Side-chain swaps in a nanobody designed against a LytTR-type domain

The target is a bacterial HTH LytTR-type domain-containing protein, and the sequence used may be just one domain of it. The binder is a 126-residue nanobody (VHH), numbered sequentially along its chain.

Target sequence: MGNVLDIPRAPVTTVTGLRPRVHRRPRVSRVVARRNKSLVFLDPKKIWAFEAADRLTFVHSREGRFAIDLSLAAIEASFGRALFRVHRNWVVNLAYVKELERVMGGTSLTIGGDLERGEQTIRAPVSHDRAKALRNVLLKNATGLRNL

Starting nanobody: QVQLVESGGGLVQAGGSLRLSCAVSGRTFVFTNVGWFRQAPGKEREFVATINIDKGTTLYADSVKGRFTISRDTAKNMVFLQMNSLKIEDTALYYCAVSRYTITSTANVDRFYSYWGQGTQVTVSS

The site consists of strands and adjoining loops, including the target's Trp48, His60 to Arg65, and Gln120 to Pro125. The nanobody meets it with all three binding loops, CDR1 to CDR3. All structures, and the effect of every swap, are computed rather than measured. Each candidate is made from, and compared with, the best design so far, and swaps are always in the binder.

Candidate 1. The modeled complex suggests that T32Q, in CDR1, tightens binding. Thr32 only rests against the target's Arg123. Gln32 keeps that contact and adds hydrogen bonds to the backbone and side chain of the target's Thr121, probably because its longer side chain brings an amide within reach of that strand. The swap is carried forward.

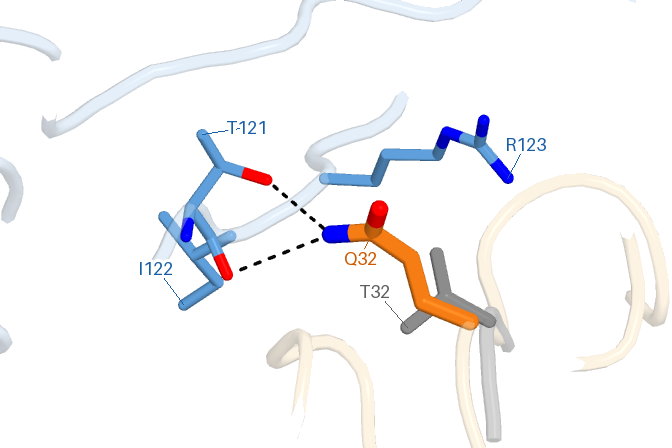
T32Q near the target's Thr121, Ile122 and Arg123, with the old side chain gray, the new one orange and target residues blue. The close-ups each come from a single predicted structure, whose polar contacts are dashed; only those that persist from model to model count as bonds in the text.

Candidate 2. Our model suggests that Q32Y hinders recognition of the target. Tyr32 lies along the target's Thr121 to Arg123 and hydrogen-bonds to Thr110 and Thr121, but gives up glutamine's bond to the Thr121 backbone. The binder's Phe29 also leaves the target's Pro125. The broader contact apparently fails to make up for these losses, and Gln32 stays.

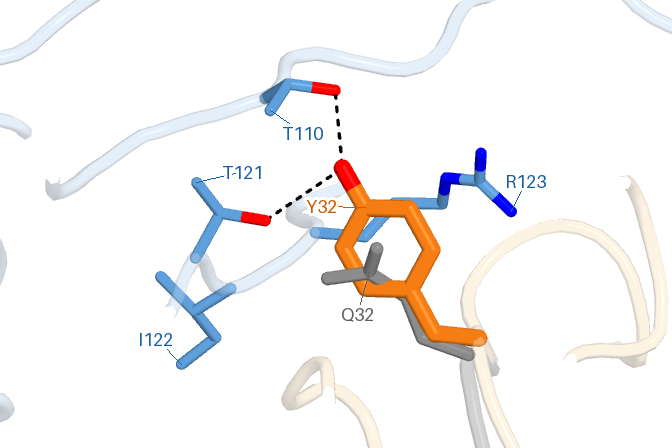
Q32Y near the target's Thr110, Thr121, Ile122 and Arg123.

Candidate 3. Under Y101W, in CDR3, the predicted affinity hardly moves. Tyr101 sits against the target's Trp48, His60, Gly64, Gln120 and Ile122, and hydrogen-bonds to His60 and the backbone of Ser61 and Gly64. Tryptophan touches the same residues without those bonds, so a large aromatic face may be enough here. Tyr101 is retained.

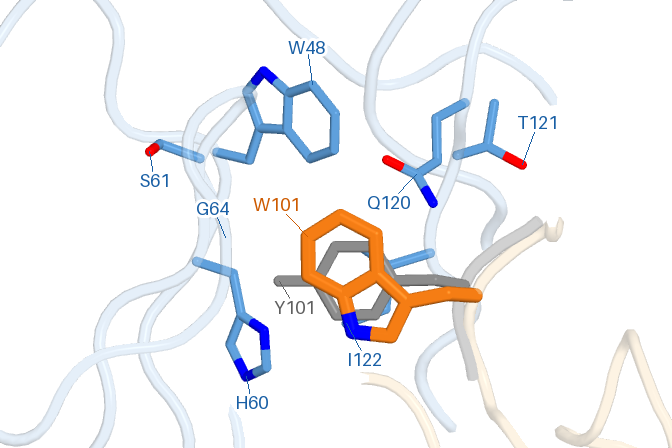
Y101W among the target's Trp48, His60, Gly64, Gln120 and Ile122.

Candidate 4. The modeled complex suggests that D54W, in CDR2, greatly loosens binding. The binder's Asp54 forms a salt bridge with the target's Arg123, whereas the tryptophan variant cannot be placed reliably on the target. Loss of the charge pair, added bulk or both could be responsible. The aspartate stays.

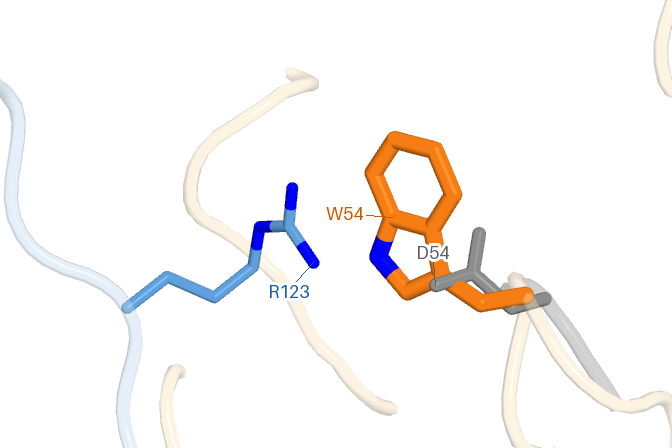
D54W beside the target's Arg123.

Candidate 5. Our model suggests that Y101F and S114P, made together in CDR3, severely hinder recognition. No dependable binding arrangement emerges. Phenylalanine lacks the hydroxyl that tyrosine offers to the target's His60 and nearby backbone, while proline stiffens the chain where Ser114 only grazes the target's Arg65. Neither swap can be blamed individually, and both are dropped.

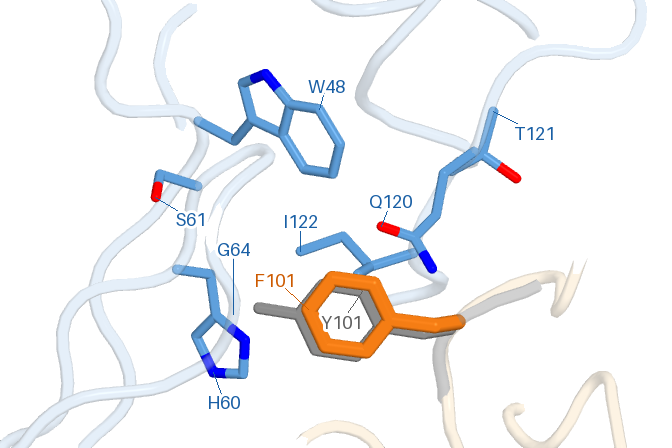
Y101F among the target's Trp48, His60, Ser61, Gly64 and Ile122.

Candidate 6. Under T102S, in CDR3, the predicted affinity moves upward. Ser102 preserves threonine's hydrogen bonds to the target's Gln120 and the Thr121 backbone, and adds one to the Thr121 side chain. Without the methyl group, the hydroxyl may be freer to orient against this strand. The swap is carried forward alongside Gln32.

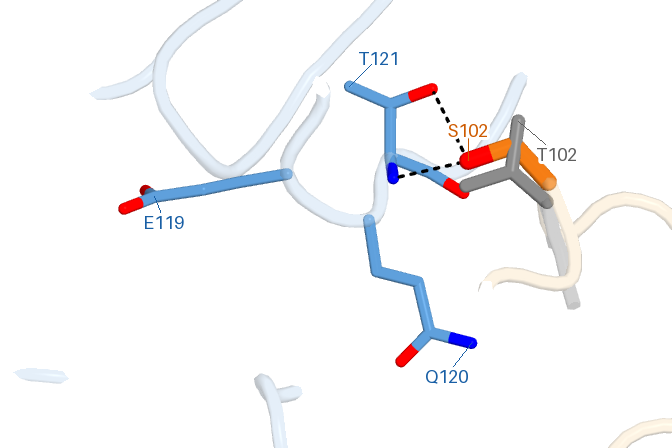
T102S beside the target's Glu119, Gln120 and Thr121.

Candidate 7. The modeled complex suggests that Q32N loosens binding considerably. Asn32 hydrogen-bonds to the target's Arg123 but loses glutamine's bonds to Thr121, and the binder's Thr104 comes away from the target's Gln120. The amide is the same but sits one carbon closer to the main chain, which points to reach as the problem. Gln32 remains.

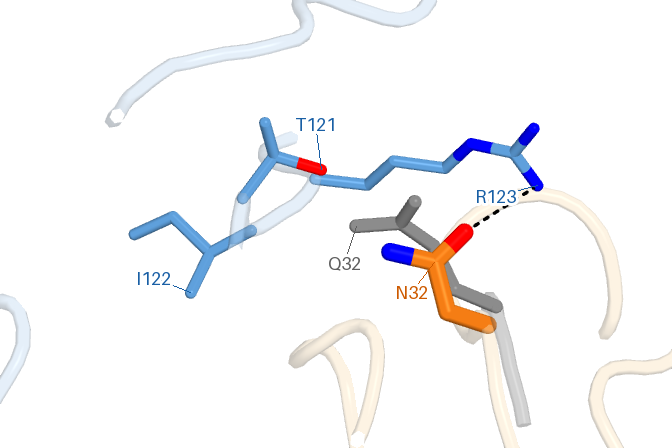
Q32N near the target's Thr121, Ile122 and Arg123.

Candidate 8. Our model suggests that F29V, in CDR1, strongly hinders recognition. Phe29 covers a largely nonpolar patch made of the target's Val103, Gly105, Gly106, Ser108 and Pro125. Valine only brushes this area and seems too small to fill it. CDR3 also loses contacts with the target's Glu63 and Gln120. Phe29 is kept.

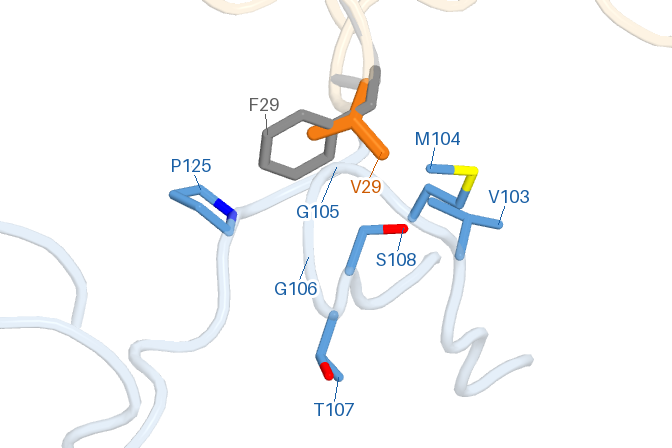
F29V near the target's Val103 to Ser108 and Pro125.

Candidate 9. Under S114G, the computed affinity stays about level. Serine and glycine alike make only glancing contact with the target's Arg65, so the serine side chain probably contributes little in this design. The binder's Phe112 gains a contact with the target's Arg62, without evident benefit. The swap is not adopted.

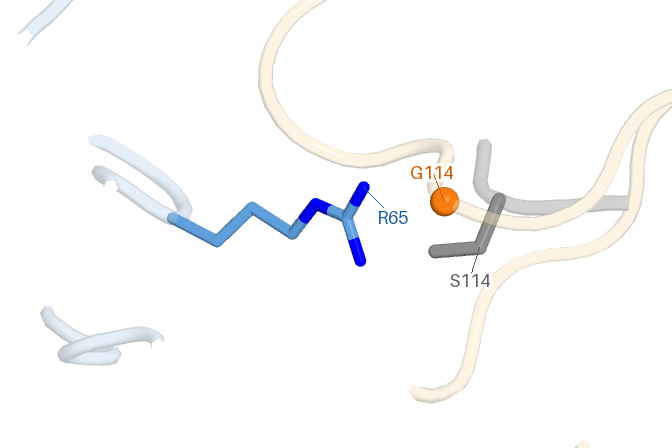
S114G beside the target's Arg65.

Candidate 10. The modeled complex suggests that R100I, in CDR3, leaves binding essentially unchanged. Like arginine, isoleucine leans on the target's Trp90 and Ile122 and keeps a backbone-to-backbone hydrogen bond with Arg123. These contacts need no positive charge, which may explain the tolerance. The best design so far keeps Arg100.

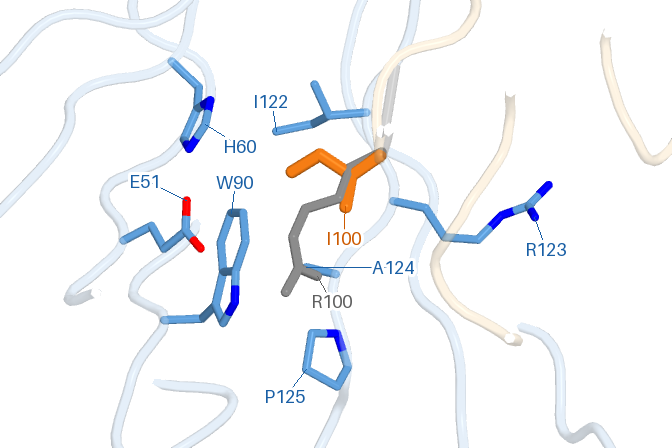
R100I near the target's Trp90, Ile122 and Arg123.

Candidate 11. Our model suggests that Q32H markedly hinders recognition. His32 lies against the target's Thr121 to Arg123 and still hydrogen-bonds to the Thr121 side chain, but not to its backbone. Tyrosine and asparagine miss that backbone bond too, so it may be what sets glutamine apart. Gln32 is retained.

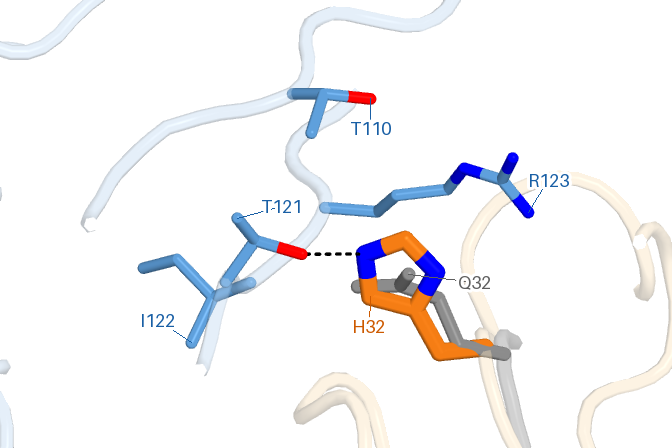
Q32H near the target's Thr110, Thr121, Ile122 and Arg123.

Candidate 12. Under F29W, the predicted affinity moves downward. Tryptophan keeps phenylalanine's contacts with the target's Val103 and Gly105 but loses Gly106, Ser108 and Pro125. The penalty is smaller than with valine, suggesting that a ring helps but that its shape must also suit the patch. Phe29 stays.

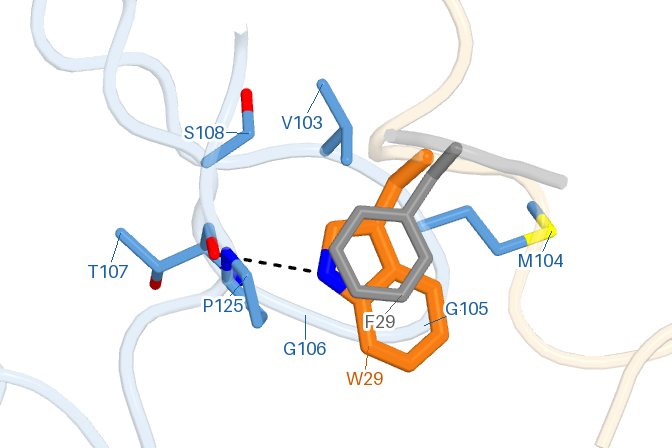
F29W near the target's Val103 to Ser108 and Pro125.

Candidate 13. The modeled complex suggests that Y101T loosens binding. Threonine still touches the target's Gln120 and Ile122, but loses tyrosine's contact with Trp48 and its hydrogen bonds to His60 and Gly64. Other CDR3 residues shed contacts as well. The short side chain probably leaves this space underfilled, and the swap is discarded.

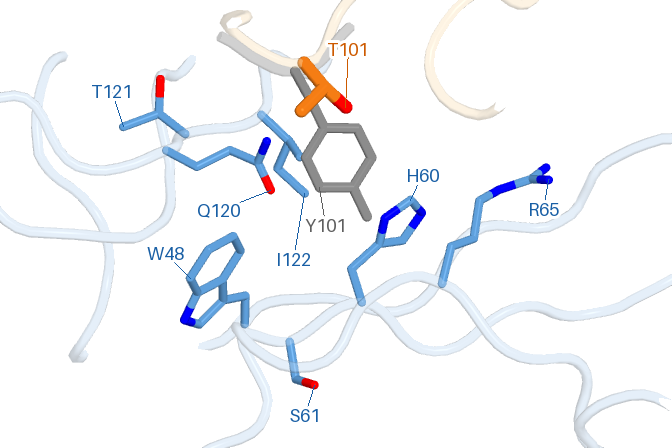
Y101T near the target's Trp48, His60, Gln120 and Ile122.

Candidate 14. Our model suggests that R111I, in CDR3, has no clear effect on recognition. Arg111 hydrogen-bonds to the backbone of the target's Glu63 but also lies against the like-charged Arg35. Isoleucine makes no persistent target contact, so the lost bond and the relieved repulsion may roughly cancel. Arg111 is kept.

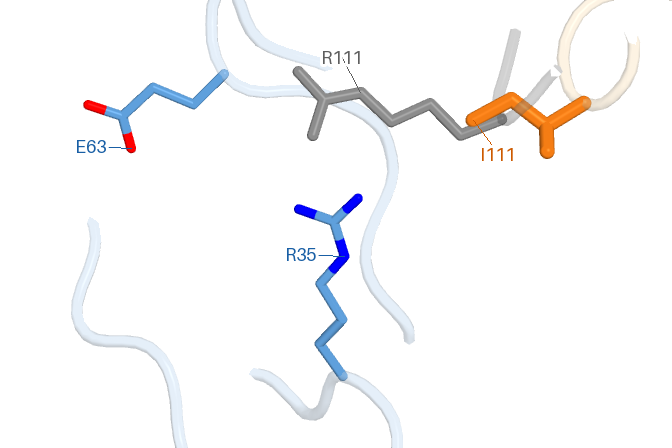
R111I near the target's Arg35 and Glu63.

Candidate 15. Under Y101Q, the predicted affinity falls steeply, and no trustworthy complex is obtained. Glutamine can form hydrogen bonds but has no ring to replace tyrosine's against the target's Trp48, Gly64 and Ile122. The contacts do not explain why it fares worse than threonine. Tyr101 remains.

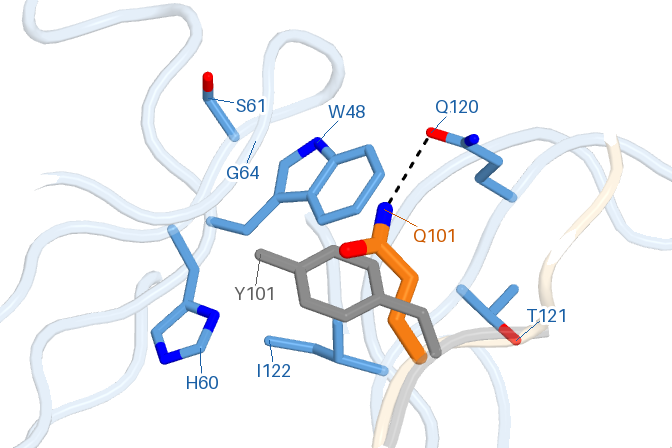
Y101Q among the target's Trp48, His60, Gly64, Gln120 and Ile122.

Candidate 16. The modeled complex suggests that Y101R greatly loosens binding. Arginine hydrogen-bonds to the target's Gln120 and the backbone of Ser61 and Gly64, yet loses tyrosine's contacts with Trp48 and His60. Given that tryptophan is tolerated without such bonds, aromatic packing appears to matter more here than polar contacts. The swap is dropped.

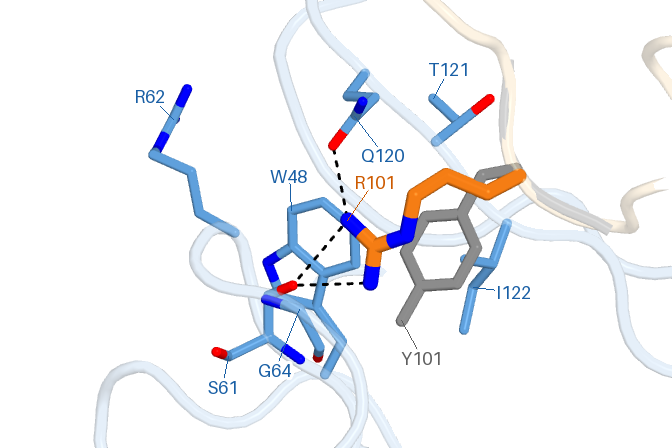
Y101R near the target's Trp48, Ser61, Gly64, Gln120 and Ile122.

Candidate 17. Our model suggests that S102E severely hinders recognition. The binder's main chain still bonds to the target's Gln120 and Thr121, but the bonds from the serine hydroxyl to Thr121 vanish. Glutamate is longer, charged and ordinarily unable to donate a hydrogen bond, which likely makes it a poor fit against this strand. Ser102 stays.

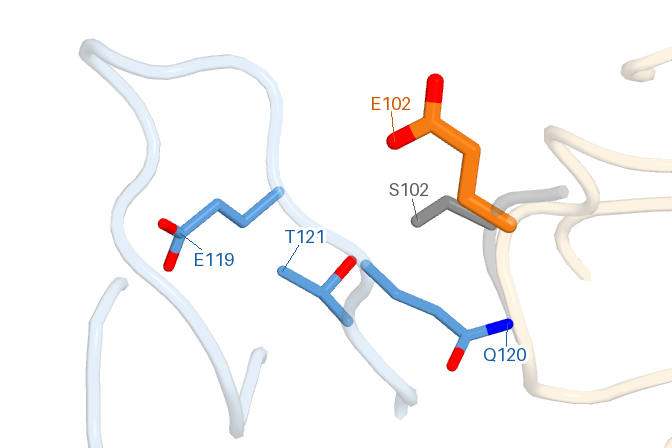
S102E beside the target's Glu119, Gln120 and Thr121.

Candidate 18. Under R100Q and A107D together, both in CDR3, the predicted affinity moves upward. Gln100 exchanges arginine's contacts with the target's Trp90, Ile122 and Arg123 for hydrogen bonds to Glu51 and Arg65, partners that suit an amide able to both donate and accept. Position 107 has no lasting target contact as either alanine or aspartate. Elsewhere, the binder's Thr104 gains a hydrogen bond to the target's Gln120, and Phe29 leaves the target's Val103, Gly105 and Gly106. Neither swap is tested alone, so the gain belongs to the pair, and both are kept.

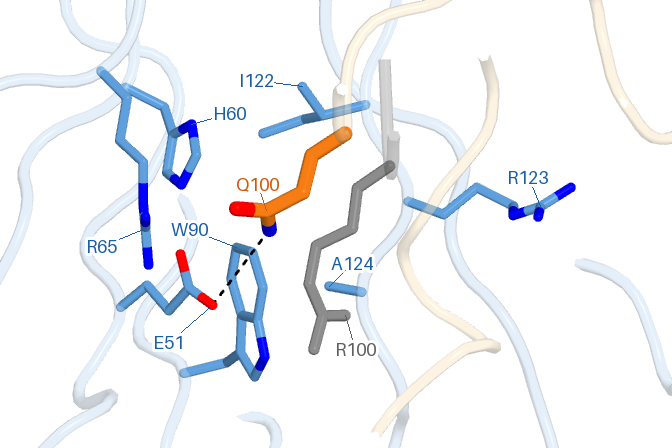
R100Q near the target's Glu51, Arg65, Trp90, Ile122 and Arg123.

The best design overall is candidate 18, which carries T32Q, R100Q, T102S and A107D. It is predicted to bind far better than the starting nanobody, and its interface is modeled with confidence.

Final nanobody: QVQLVESGGGLVQAGGSLRLSCAVSGRTFVFQNVGWFRQAPGKEREFVATINIDKGTTLYADSVKGRFTISRDTAKNMVFLQMNSLKIEDTALYYCAVSQYSITSTDNVDRFYSYWGQGTQVTVSS

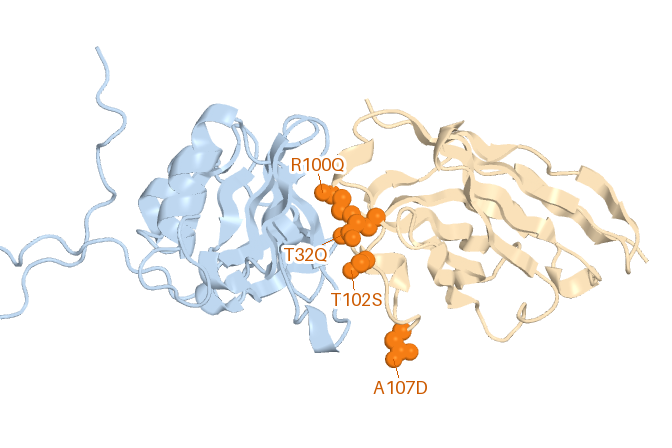
The whole final complex, with the target pale blue, the binder pale orange and side chains that differ from the start as orange spheres.

The predictions favor a binder that hydrogen-bonds closely to the target's strand at Thr121. Glutamine at binder position 32 has the reach for this, and serine at 102 supplies a compact hydroxyl. They also favor an aromatic side chain on either side: tyrosine or tryptophan at 101, against the target's Trp48, Gly64 and Ile122, and phenylalanine at 29, by the target's Ser108 and Pro125. The binder's Asp54 is best kept opposite the target's Arg123, although only one alternative is tested.

Binder positions 100, 111 and 114 appear more tolerant. Glutamine at 100 is favored in combination with aspartate at 107, and in that design the binder's Arg111 forms a salt bridge with the target's Glu63 while Ser114 hydrogen-bonds to the target's Arg65. The predictions argue against asparagine or rings at 32, valine or tryptophan at 29, tryptophan at 54, nonaromatic residues at 101, glutamate at 102, and Phe101 combined with Pro114.